Editing an antibody against the molybdopterin synthase sulfur carrier subunit

The target is the bacterial molybdopterin synthase sulfur carrier subunit, a small protein that delivers sulfur for molybdenum cofactor synthesis. The site spans several strands, nearby loops and the edge of a helix.

Target sequence: MAVAIAVRVRLFARLREVAGTETEALRVPPGSTLAEVYDTLCGKHPALPHRESVRSALNQEFADWSATVAEGDEVAFIPPVSGGLRCATT

Starting antibody Fv: VH: EVQLVESGGGLVQPGRSLTLSCGASGFTVSEHAMHWVRQAPGKGLEWVSGIYPYGDRTGYADSVKGRFIISRDNAKNSLYLHMRSLTAEDTALYYCAKIALFPSPSDENGHYWGQGTLVTVSS VL: QSVLTQPPSVSAAPGQKVAISCSGSTSDDDDFLISWYQQFPGTAPKLLLYDNDKRPSGIPDRFSGSKSGTSATLGITGLQTGDEAVYFCSTVDSTSELILFGGGTKLTVL

Computed backbone of the complex, before any changes:
């Protein structure tokens, strides 16, 4: 049985407002991706937008959604600065 | 105390190359995003290039892409900008900067700038 | 291409207040994070605000930030002659990962 790892999530701008918090501690399975971290967060905050409206970062660097997280990592999610409005989906 | 000290600027003819150095103290360069930002005389700030800690990913402004190379030397705790094919539009004061993607009140994620080194590209 | 637009200059008397705008080129639904820098003549820029409205340690609360739609605003109240400087907004374009700076606003305190 894999022991869950802890990550610290930071939310900015509208994501912070929708979730009602700037920060959240999450426990996720070892080997989880940023995408899976965000999906876990969406389970806790169903009003968050779909990932295609969001940019992800790992430890102060923008990262692909496929990047894996480790114990104690800082993860950040922000809306894009450029590009069009995205509708919340499904 | 965090310090960033740029060097290597000077007068150079168009078409030539120049390498800028930035010595850092008070923090470890390899653990942070590091950037070069320039300011032409009487003008605003222009981001030139950045280097990120994980994977040493680099970025460049369109105006310098293909001509400038950012690098760092972890043993010397130093950042470099190798500039080739210089033109008059590259004349500027060049700052070395530590710029956090997501700043915080703590010094670890603070912003720090050097005082700059002047590059003048002129015949 | 994203551009941050600032007025080239603003002025007000000591003790008064000013607002300095910083506008993006995208729709008013865009959420972006703005930093503000203060630059005195002959010196490097100094971080004044981050995350649209947060102050680093040592920045007095008469400096404030807000954001509405695609526009961000730096507010300065109780103006002092020592506030004369150029003020830059800045953001990271999350798509291109470039750092963008506004053109800067020169504040004159008359």
């Amino acid at each position: 049985m894999a022991v869950a790892i802890a990550v610290r999530v930071r939310l900015f701008a509208r994501l912070r407002e929708v979730a009602g918090t700037e920060t959240e501690a999450l426990r996720v399975p070892p080997g989880s991706t940023l995408a899976e971290v965000y999906d876990t967060l969406c389970g806790k905050h169903p009003a968050l937008p779909h990932r295609e409206s969001v940019r992800s970062a790992l430890n102060q660097e923008f990262a692909d959604w496929s990047a894996t997280v480790a114990e104690g990592d800082e993860v950040a999610f922000i809306p894009p600065v450029s590009g069009g409005l995205r509708c919340a989906t499904t | 105390e965090v310090q960033l000290v740029e060097s290597g600027g000077g007068l150079v003819q168009p078409g030539r190359s120049l390498t800028l150095s930035c010595g850092a103290s008070g923090f470890t360069v390899s653990e942070h995003a590091m950037h070069w930002v320039r300011q032409a005389p009487g003008k605003g700030l222009e981001w030139v290039s950045g280097i990120y800690p994980y994977g040493d990913r680099t970025g460049y402004a369109d105006s310098v892409k293909g001509r400038f190379i950012i690098s760092r030397d972890n043993a010397k705790n130093s950042l470099y900008l190798h500039m080739r094919s210089l033109t008059a539009e590259d004349t500027a004061l060049y700052y070395c900067a530590k710029i956090a993607l997501f700043p915080s009140p703590s010094d670890e994620n603070g912003h720090y700038w050097g005082q700059g080194t002047l590059v003048t590209v002129s015949s | 291409q994203s551009v941050l637009t600032q007025p080239p200059s603003v002025s007000a008397a000591p003790g008064q207040k000013v607002a300095i705008s910083c506008s993006g080129s995208t729709s008013d639904d865009d959420d972006f994070l703005i930093s503000w820098y203060q630059q005195f003549p002959g010196t490097a820029p100094k971080l004044l605000l981050y995350d649209n409205d947060k102050r680093p340690s040592g920045i007095p609360d008469r400096f404030s930030g807000s954001k509405s739609g695609t526009s961000a605003t730096l507010g300065i109240t109780g103006l002092q002659t020592g506030d004369e400087a150029v003020y830059f907004c800045s953001t990271v374009d999350s798509t291109s990962e470039l750092i963008l700076f506004g053109g800067g606003t020169k504040l004159t305190v008359l």

All structures and outcomes here come from computer predictions of the interface, not from measurements. Binder residues carry VH or VL and are numbered sequentially along each chain, not by an antibody scheme; unlabelled residues are the target's. Each design is built on and compared with the best so far, the parent sequence.

1. Problem: Is the VH F102->I design predicted to bind worse than the parent sequence? Solution: No, better, and it becomes the parent. In CDR-H3, phenylalanine lies against F12, A57, A76 and I78. Isoleucine keeps F12 and I78, adds Q60 and F62, and pairs its backbone with that of Q60. VH Y54 also gains a hydrogen bond to the L58 backbone, though VH R57 loses its salt bridge to E61. The compact, branched side chain may sit better on this hydrophobic patch.

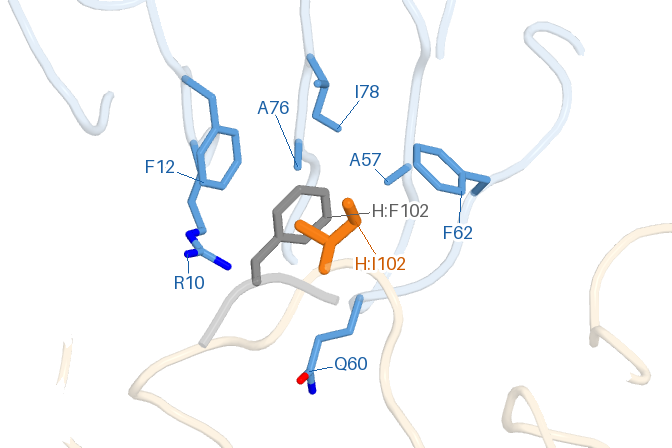
VH F102->I beside F12, Q60, F62 and I78, with the old side chain gray, the new one orange and target residues blue. The close-ups each come from a single predicted structure, whose polar contacts are dashed; the text counts only contacts that most of the models share.

2. Problem: Should VH A33->I go into affinity maturation? Solution: No, it is predicted to undermine binding. The CDR-H1 alanine makes a backbone hydrogen bond to E61. Isoleucine only presses against E61, while VH P53 loses contact with E61 and VH Y54 with L58. The added bulk probably displaces neighboring CDR-H2.

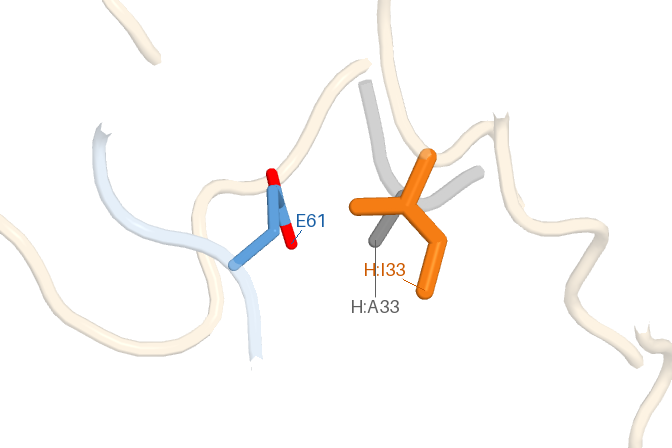
VH A33->I beside E61.

3. Problem: Does VL S96->T outperform the parent sequence in predicted binding? Solution: No, they perform alike, so the parent stays. Neither small hydroxyl side chain makes lasting target contact from this CDR-L3 position.

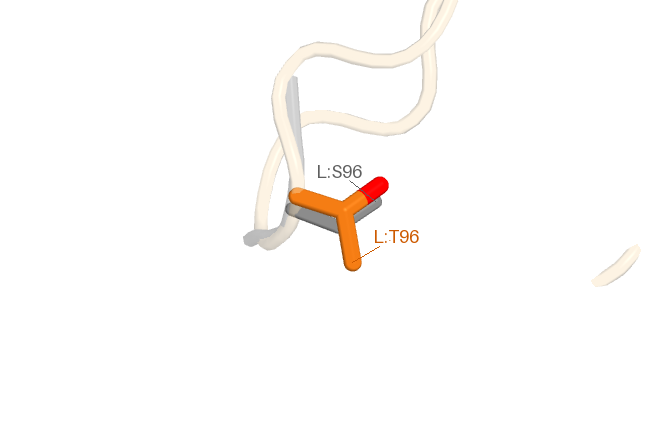
VL S96->T, with no target residue close enough to draw.

4. Problem: Does VL D31->V/E97->Q reduce predicted affinity? Solution: No, it leaves it about as is, and the parent stays. In CDR-L1, valine gives up aspartate's contact with A13 and salt bridge to R14. In CDR-L3, glutamine still touches F62 but loses glutamate's salt bridge to R55. These charge pairs seem dispensable, perhaps because water competes for them.

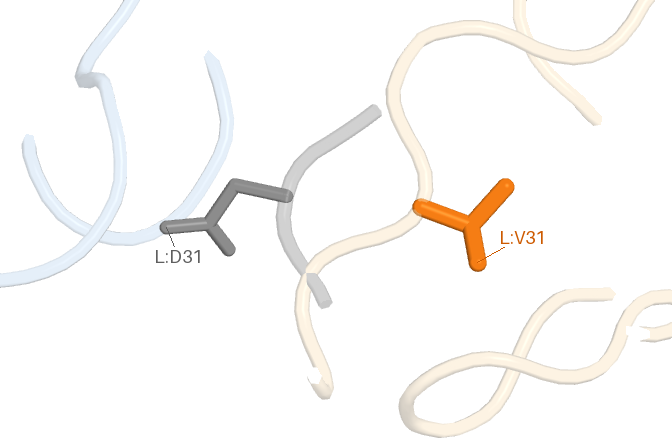
VL D31->V, with the old binder laid onto the new pose and no target residue close enough to draw.

5. Problem: Is VH R57->W/I99->N with VL D29->L/D31->L a predicted gain in affinity? Solution: No, it is a large loss, with no reliable placement on the target. In the parent, VH R57 hydrogen-bonds to the F62 backbone and VL D31 pairs with R14, while VH I99 and VL D29 only graze E61 and V81. Replacing charged residues with hydrophobic ones may hurt, but no single edit can be blamed.

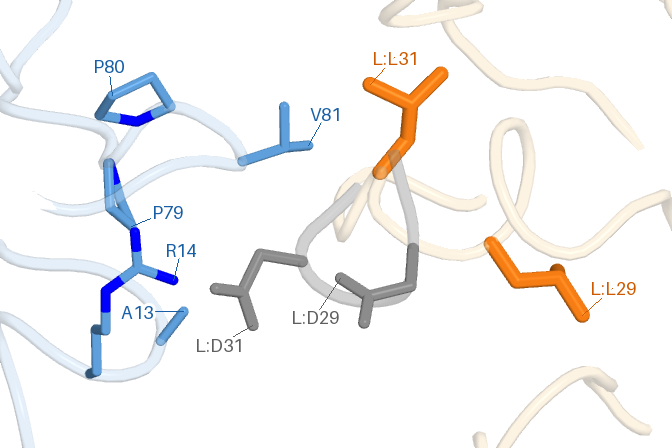
VL D29->L/D31->L laid onto the parent's pose, near A13, R14 and V81.

6. Problem: Is VH A33->N/A100->N/I102->E/S106->K predicted to bind worse than the parent sequence? Solution: Yes, far worse, and the model cannot dock it convincingly. The parent's alanines sit against E61 and Q60, and VH S106 brushes E74. Putting a charge at VH 102, among F12, F62 and I78, is a plausible cause, though it is not tested alone.

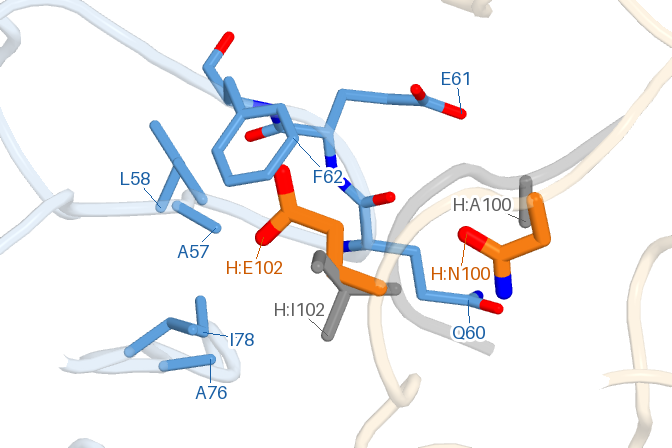
VH A100->N/I102->E laid onto the parent's pose, near Q60, F62 and I78.

7. Problem: Does VL L33->I belong in affinity maturation? Solution: It is optional; predicted binding seems unaffected, and the parent stays. Both hydrophobic isomers rest on F12 from CDR-L1. VL D51 gains contacts with F12 and R16, and VL V92 with F62, while VH D107 comes off Q60.

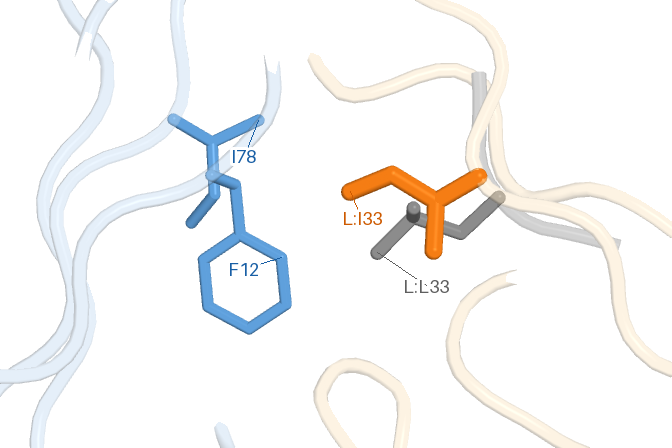
VL L33->I beside F12 and I78.

8. Problem: Does VL L33->I/S94->V outperform the parent sequence in predicted binding? Solution: Yes, and both edits carry forward. VL I33 stays on F12. In CDR-L3, valine keeps serine's backbone hydrogen bond to R55 and contact with F62, and adds packing against R55 and P80. Since VL L33->I alone is neutral, the valine's extra nonpolar surface likely supplies the gain.

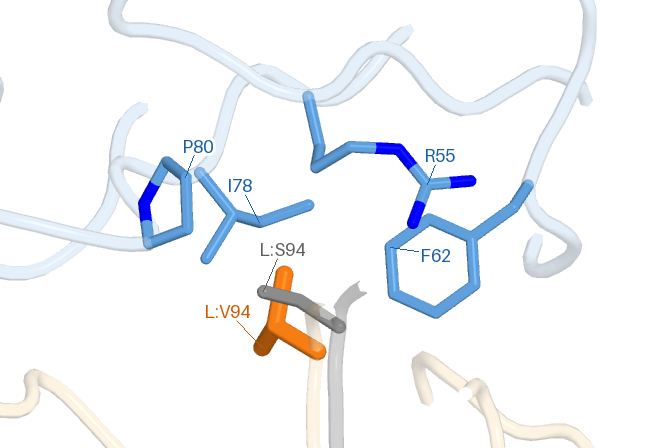
VL S94->V beside R55, F62 and P80.

9. Problem: Does VH R57->Q/I99->G/S106->Q with VL V94->G reduce predicted affinity? Solution: Yes, sharply, and no dependable pose emerges. Glycine removes the valine side chain that covers R55, F62 and P80, and the VH R57 bond to F62 is also at stake. VH I99 and VH S106 hardly reach the target. The glycines may loosen their loops, but the causes cannot be separated.

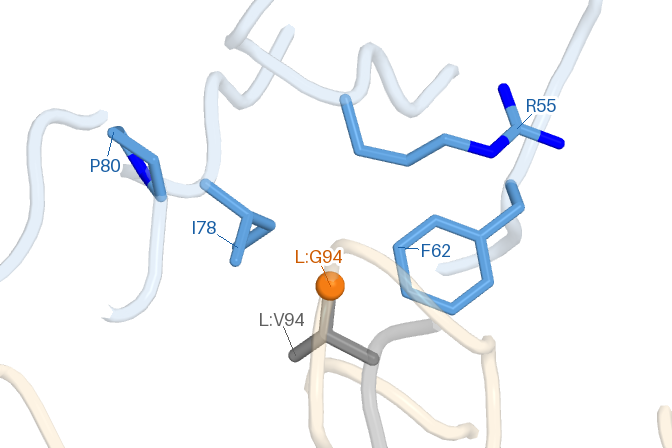
VL V94->G beside R55, F62 and P80.

10. Problem: Is VH V29->F predicted to be a gain-of-affinity edit? Solution: No, it lowers affinity. Neither residue holds onto the target from CDR-H1, yet VH Y54 loses its bond to L58 and its contacts with E61 and A63. The larger ring may act indirectly by shifting CDR-H2.

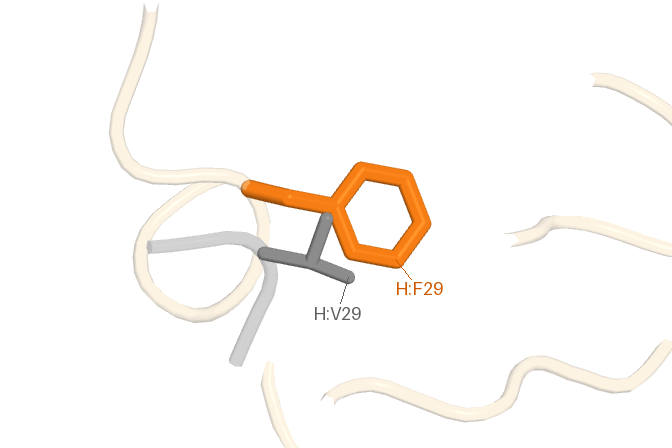
VH V29->F, with no target residue close enough to draw.

11. Problem: Is VH I102->M with VL D31->Y expected to bind worse than the parent sequence? Solution: Yes, far worse, with no trustworthy complex. Flexible methionine replaces the isoleucine on F12, F62 and I78, and bulky tyrosine replaces the aspartate beside A13, R14 and P79. Design 4 tolerates losing that aspartate, so shape at either position is a likelier cause than lost charge.

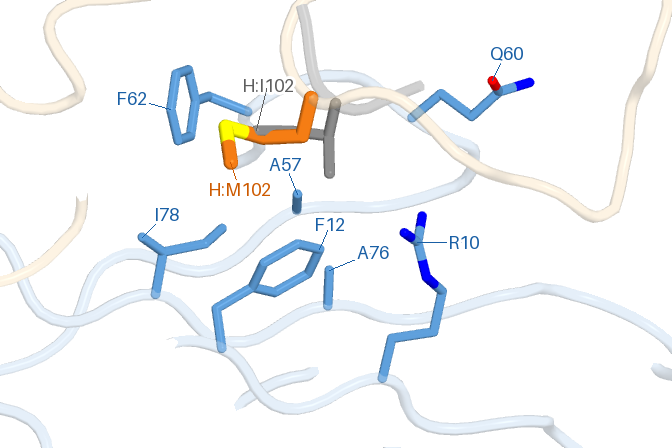
VH I102->M laid onto the parent's pose, near F12, F62 and I78.

12. Problem: Should VH P53->K/G110->P with VL F32->R/N52->D go into affinity maturation? Solution: Yes, the set is predicted to boost binding and becomes the parent. In CDR-H2, lysine keeps proline's contact with E61 and adds a hydrogen bond to the N59 backbone. VH P110 just grazes Q60, and neither VL position engages the target. VL D51 loses its salt bridge to R16, while VL K54 escapes that residue's like charge. The lysine bond may help, but the credit belongs to the set.

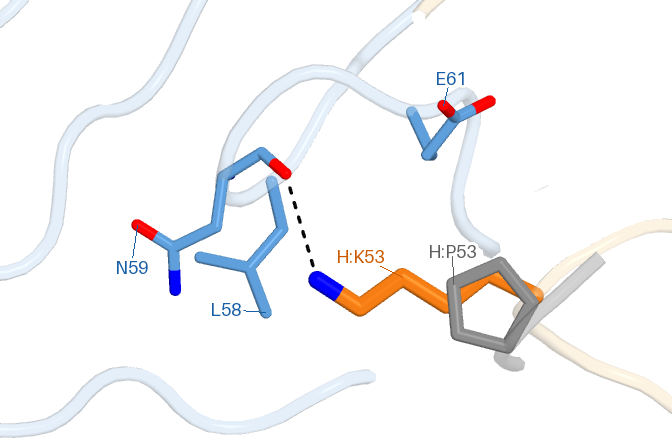
VH P53->K beside L58, N59 and E61.

13. Problem: Does VH I99->P/I102->L/D107->Y with VL I33->N outperform the parent sequence in predicted binding? Solution: No, it falls far short, and its position on the target is unresolved. The edits alter both isoleucines lying on F12 and I78, remove the VH D107 side chain that bonds to Q60, and put a rigid proline in CDR-H3. Any of these could contribute.

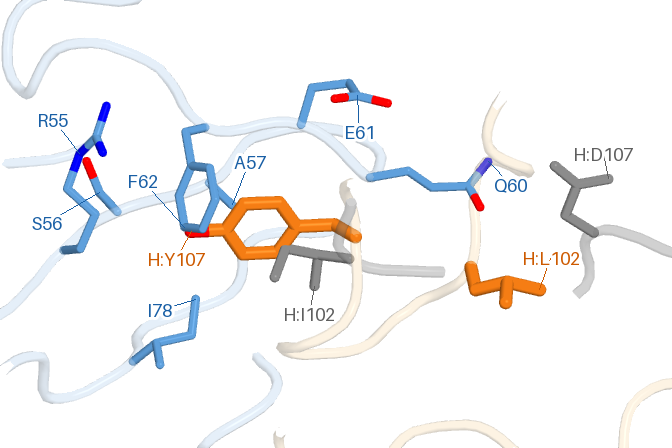
VH I102->L/D107->Y laid onto the parent's pose, near Q60, F62 and I78.

14. Problem: Does VL S96->T reduce the predicted affinity of the current parent sequence? Solution: No, it leaves it unchanged, and the parent stays. As before, both side chains remain clear of the target. VL D31 packs closer to R14, without evident benefit.

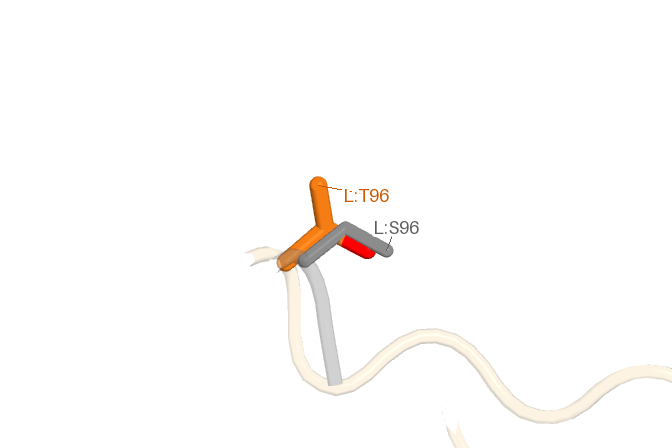
VL S96->T, with no target residue near enough to show.

15. Problem: Is VH Y54->L/L101->R/P105->E/P110->N a predicted gain in affinity? Solution: No, affinity is about the same, and the parent stays. VH L54 gives up tyrosine's contacts with L58, E61 and A63, and VH N110 leaves Q60. VH R101 keeps leucine's backbone bonds and F62 contact and adds a salt bridge to E61. VH E105 stays on R10, reaches T23 and makes a backbone bond to E74. Gains and losses may cancel.

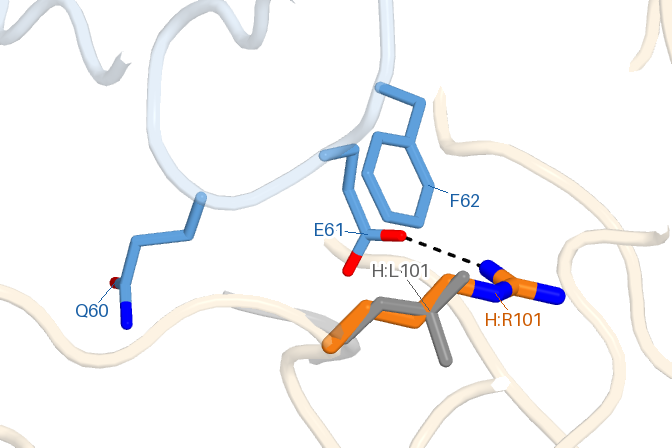
VH L101->R beside Q60, E61 and F62.

16. Problem: Is VH S104->D/D107->G/P110->A with VL I33->E predicted to bind worse than the parent sequence? Solution: Yes, far worse. VH S104 hydrogen-bonds to Q60 and E74, whereas aspartate loses both and faces E74 with a like charge. VH G107 and VH A110 no longer reach Q60. VL E33 keeps F12 and pairs with R16 but loses I78. Repulsion and the weakened hold on Q60 probably both matter.

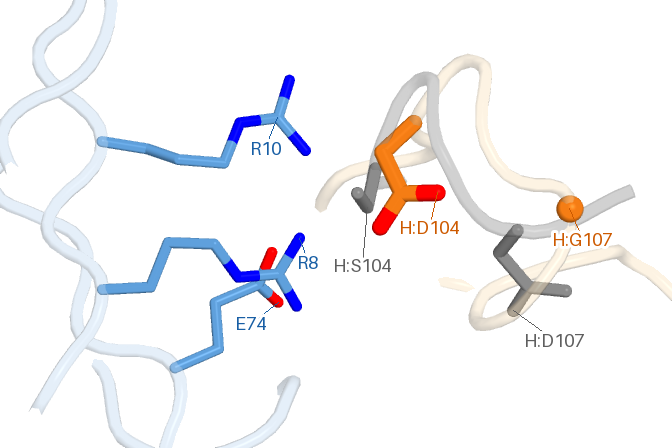
VH S104->D/D107->G near R8, R10 and E74, with the old binder laid onto the new pose.

17. Problem: Should VH A33->I go into affinity maturation on the current parent sequence? Solution: No, it is predicted to undermine binding severely. Alanine only skims E61, while isoleucine packs against it. VH R57 gains a salt bridge to E61, but VH Y54 comes off L58 and A63. As in design 2, crowding seems to disturb CDR-H2.

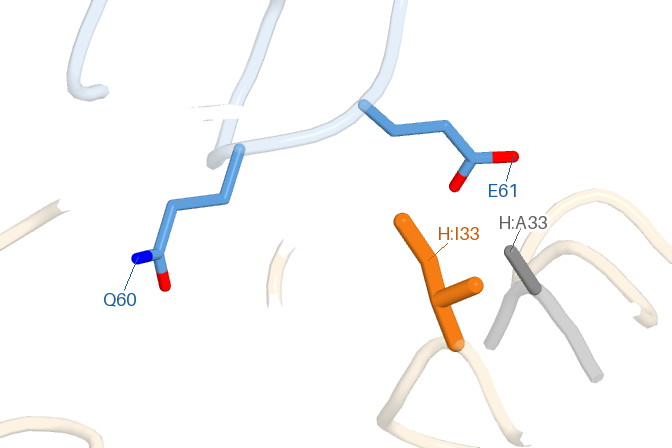
VH A33->I beside Q60 and E61.

18. Problem: Does VH K53->H/I102->T with VL D28->T/D31->Q outperform the parent sequence in predicted binding? Solution: No, it underperforms by a wide margin. VH T102 keeps F62, I78 and the Q60 backbone pairing but loses F12 and A57. VH H53 trades the N59 bond for a backbone bond to E61. VL Q31 swaps the R14 salt bridge for a hydrogen bond to its backbone, and VL 28 stays peripheral. Thinner hydrophobic cover at VH 102 is a plausible contributor.

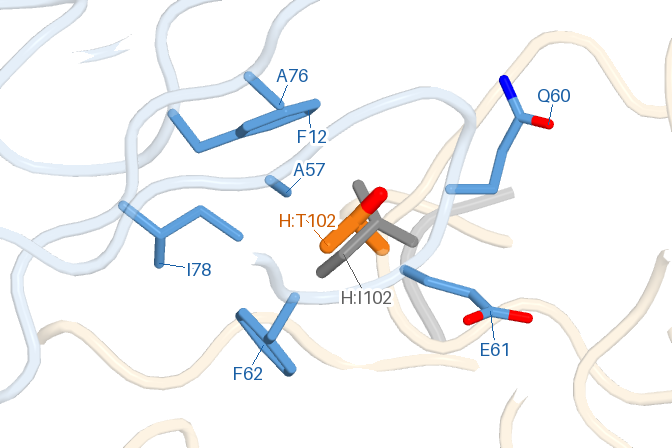
VH I102->T beside F12, A57, F62 and I78.

The best overall is design 12, carrying VH P53->K/F102->I/G110->P and VL F32->R/L33->I/N52->D/S94->V. It is predicted to bind far better than the start, with moderate confidence in the modelled interface.

Final sequence: VH: EVQLVESGGGLVQPGRSLTLSCGASGFTVSEHAMHWVRQAPGKGLEWVSGIYKYGDRTGYADSVKGRFIISRDNAKNSLYLHMRSLTAEDTALYYCAKIALIPSPSDENPHYWGQGTLVTVSS VL: QSVLTQPPSVSAAPGQKVAISCSGSTSDDDDRIISWYQQFPGTAPKLLLYDDDKRPSGIPDRFSGSKSGTSATLGITGLQTGDEAVYFCSTVDVTSELILFGGGTKLTVL

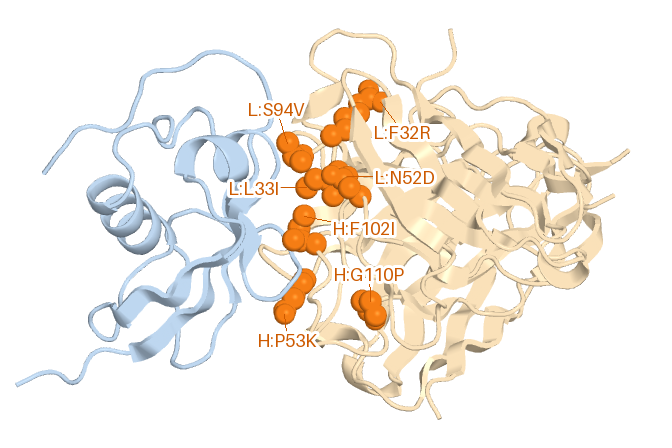
The final complex, with the target pale blue, the binder pale orange and side chains that differ from the start as orange spheres.

The predictions favor compact hydrophobic side chains over F12, F62, I78 and P80: isoleucine at VH 102, valine at VL 94, and leucine or isoleucine at VL 33. Beside this patch, they favor a polar hold on the L58 to E61 stretch, through the backbone of VH 101 and VH 102, serine at VH 104, aspartate at VH 107, and lysine and tyrosine at VH 53 and VH 54. Those polar preferences are less certain, since none is tested alone and VH Y54 is replaceable alongside other edits. The salt bridges from VL D31 and VL E97 appear optional, and VL 96 accepts serine or threonine.

The predictions argue against extra bulk at VH 29 and VH 33. From combined edits only, they also caution against polar residues at VH 102 or VL 33 and an acid facing E74 from VH 104.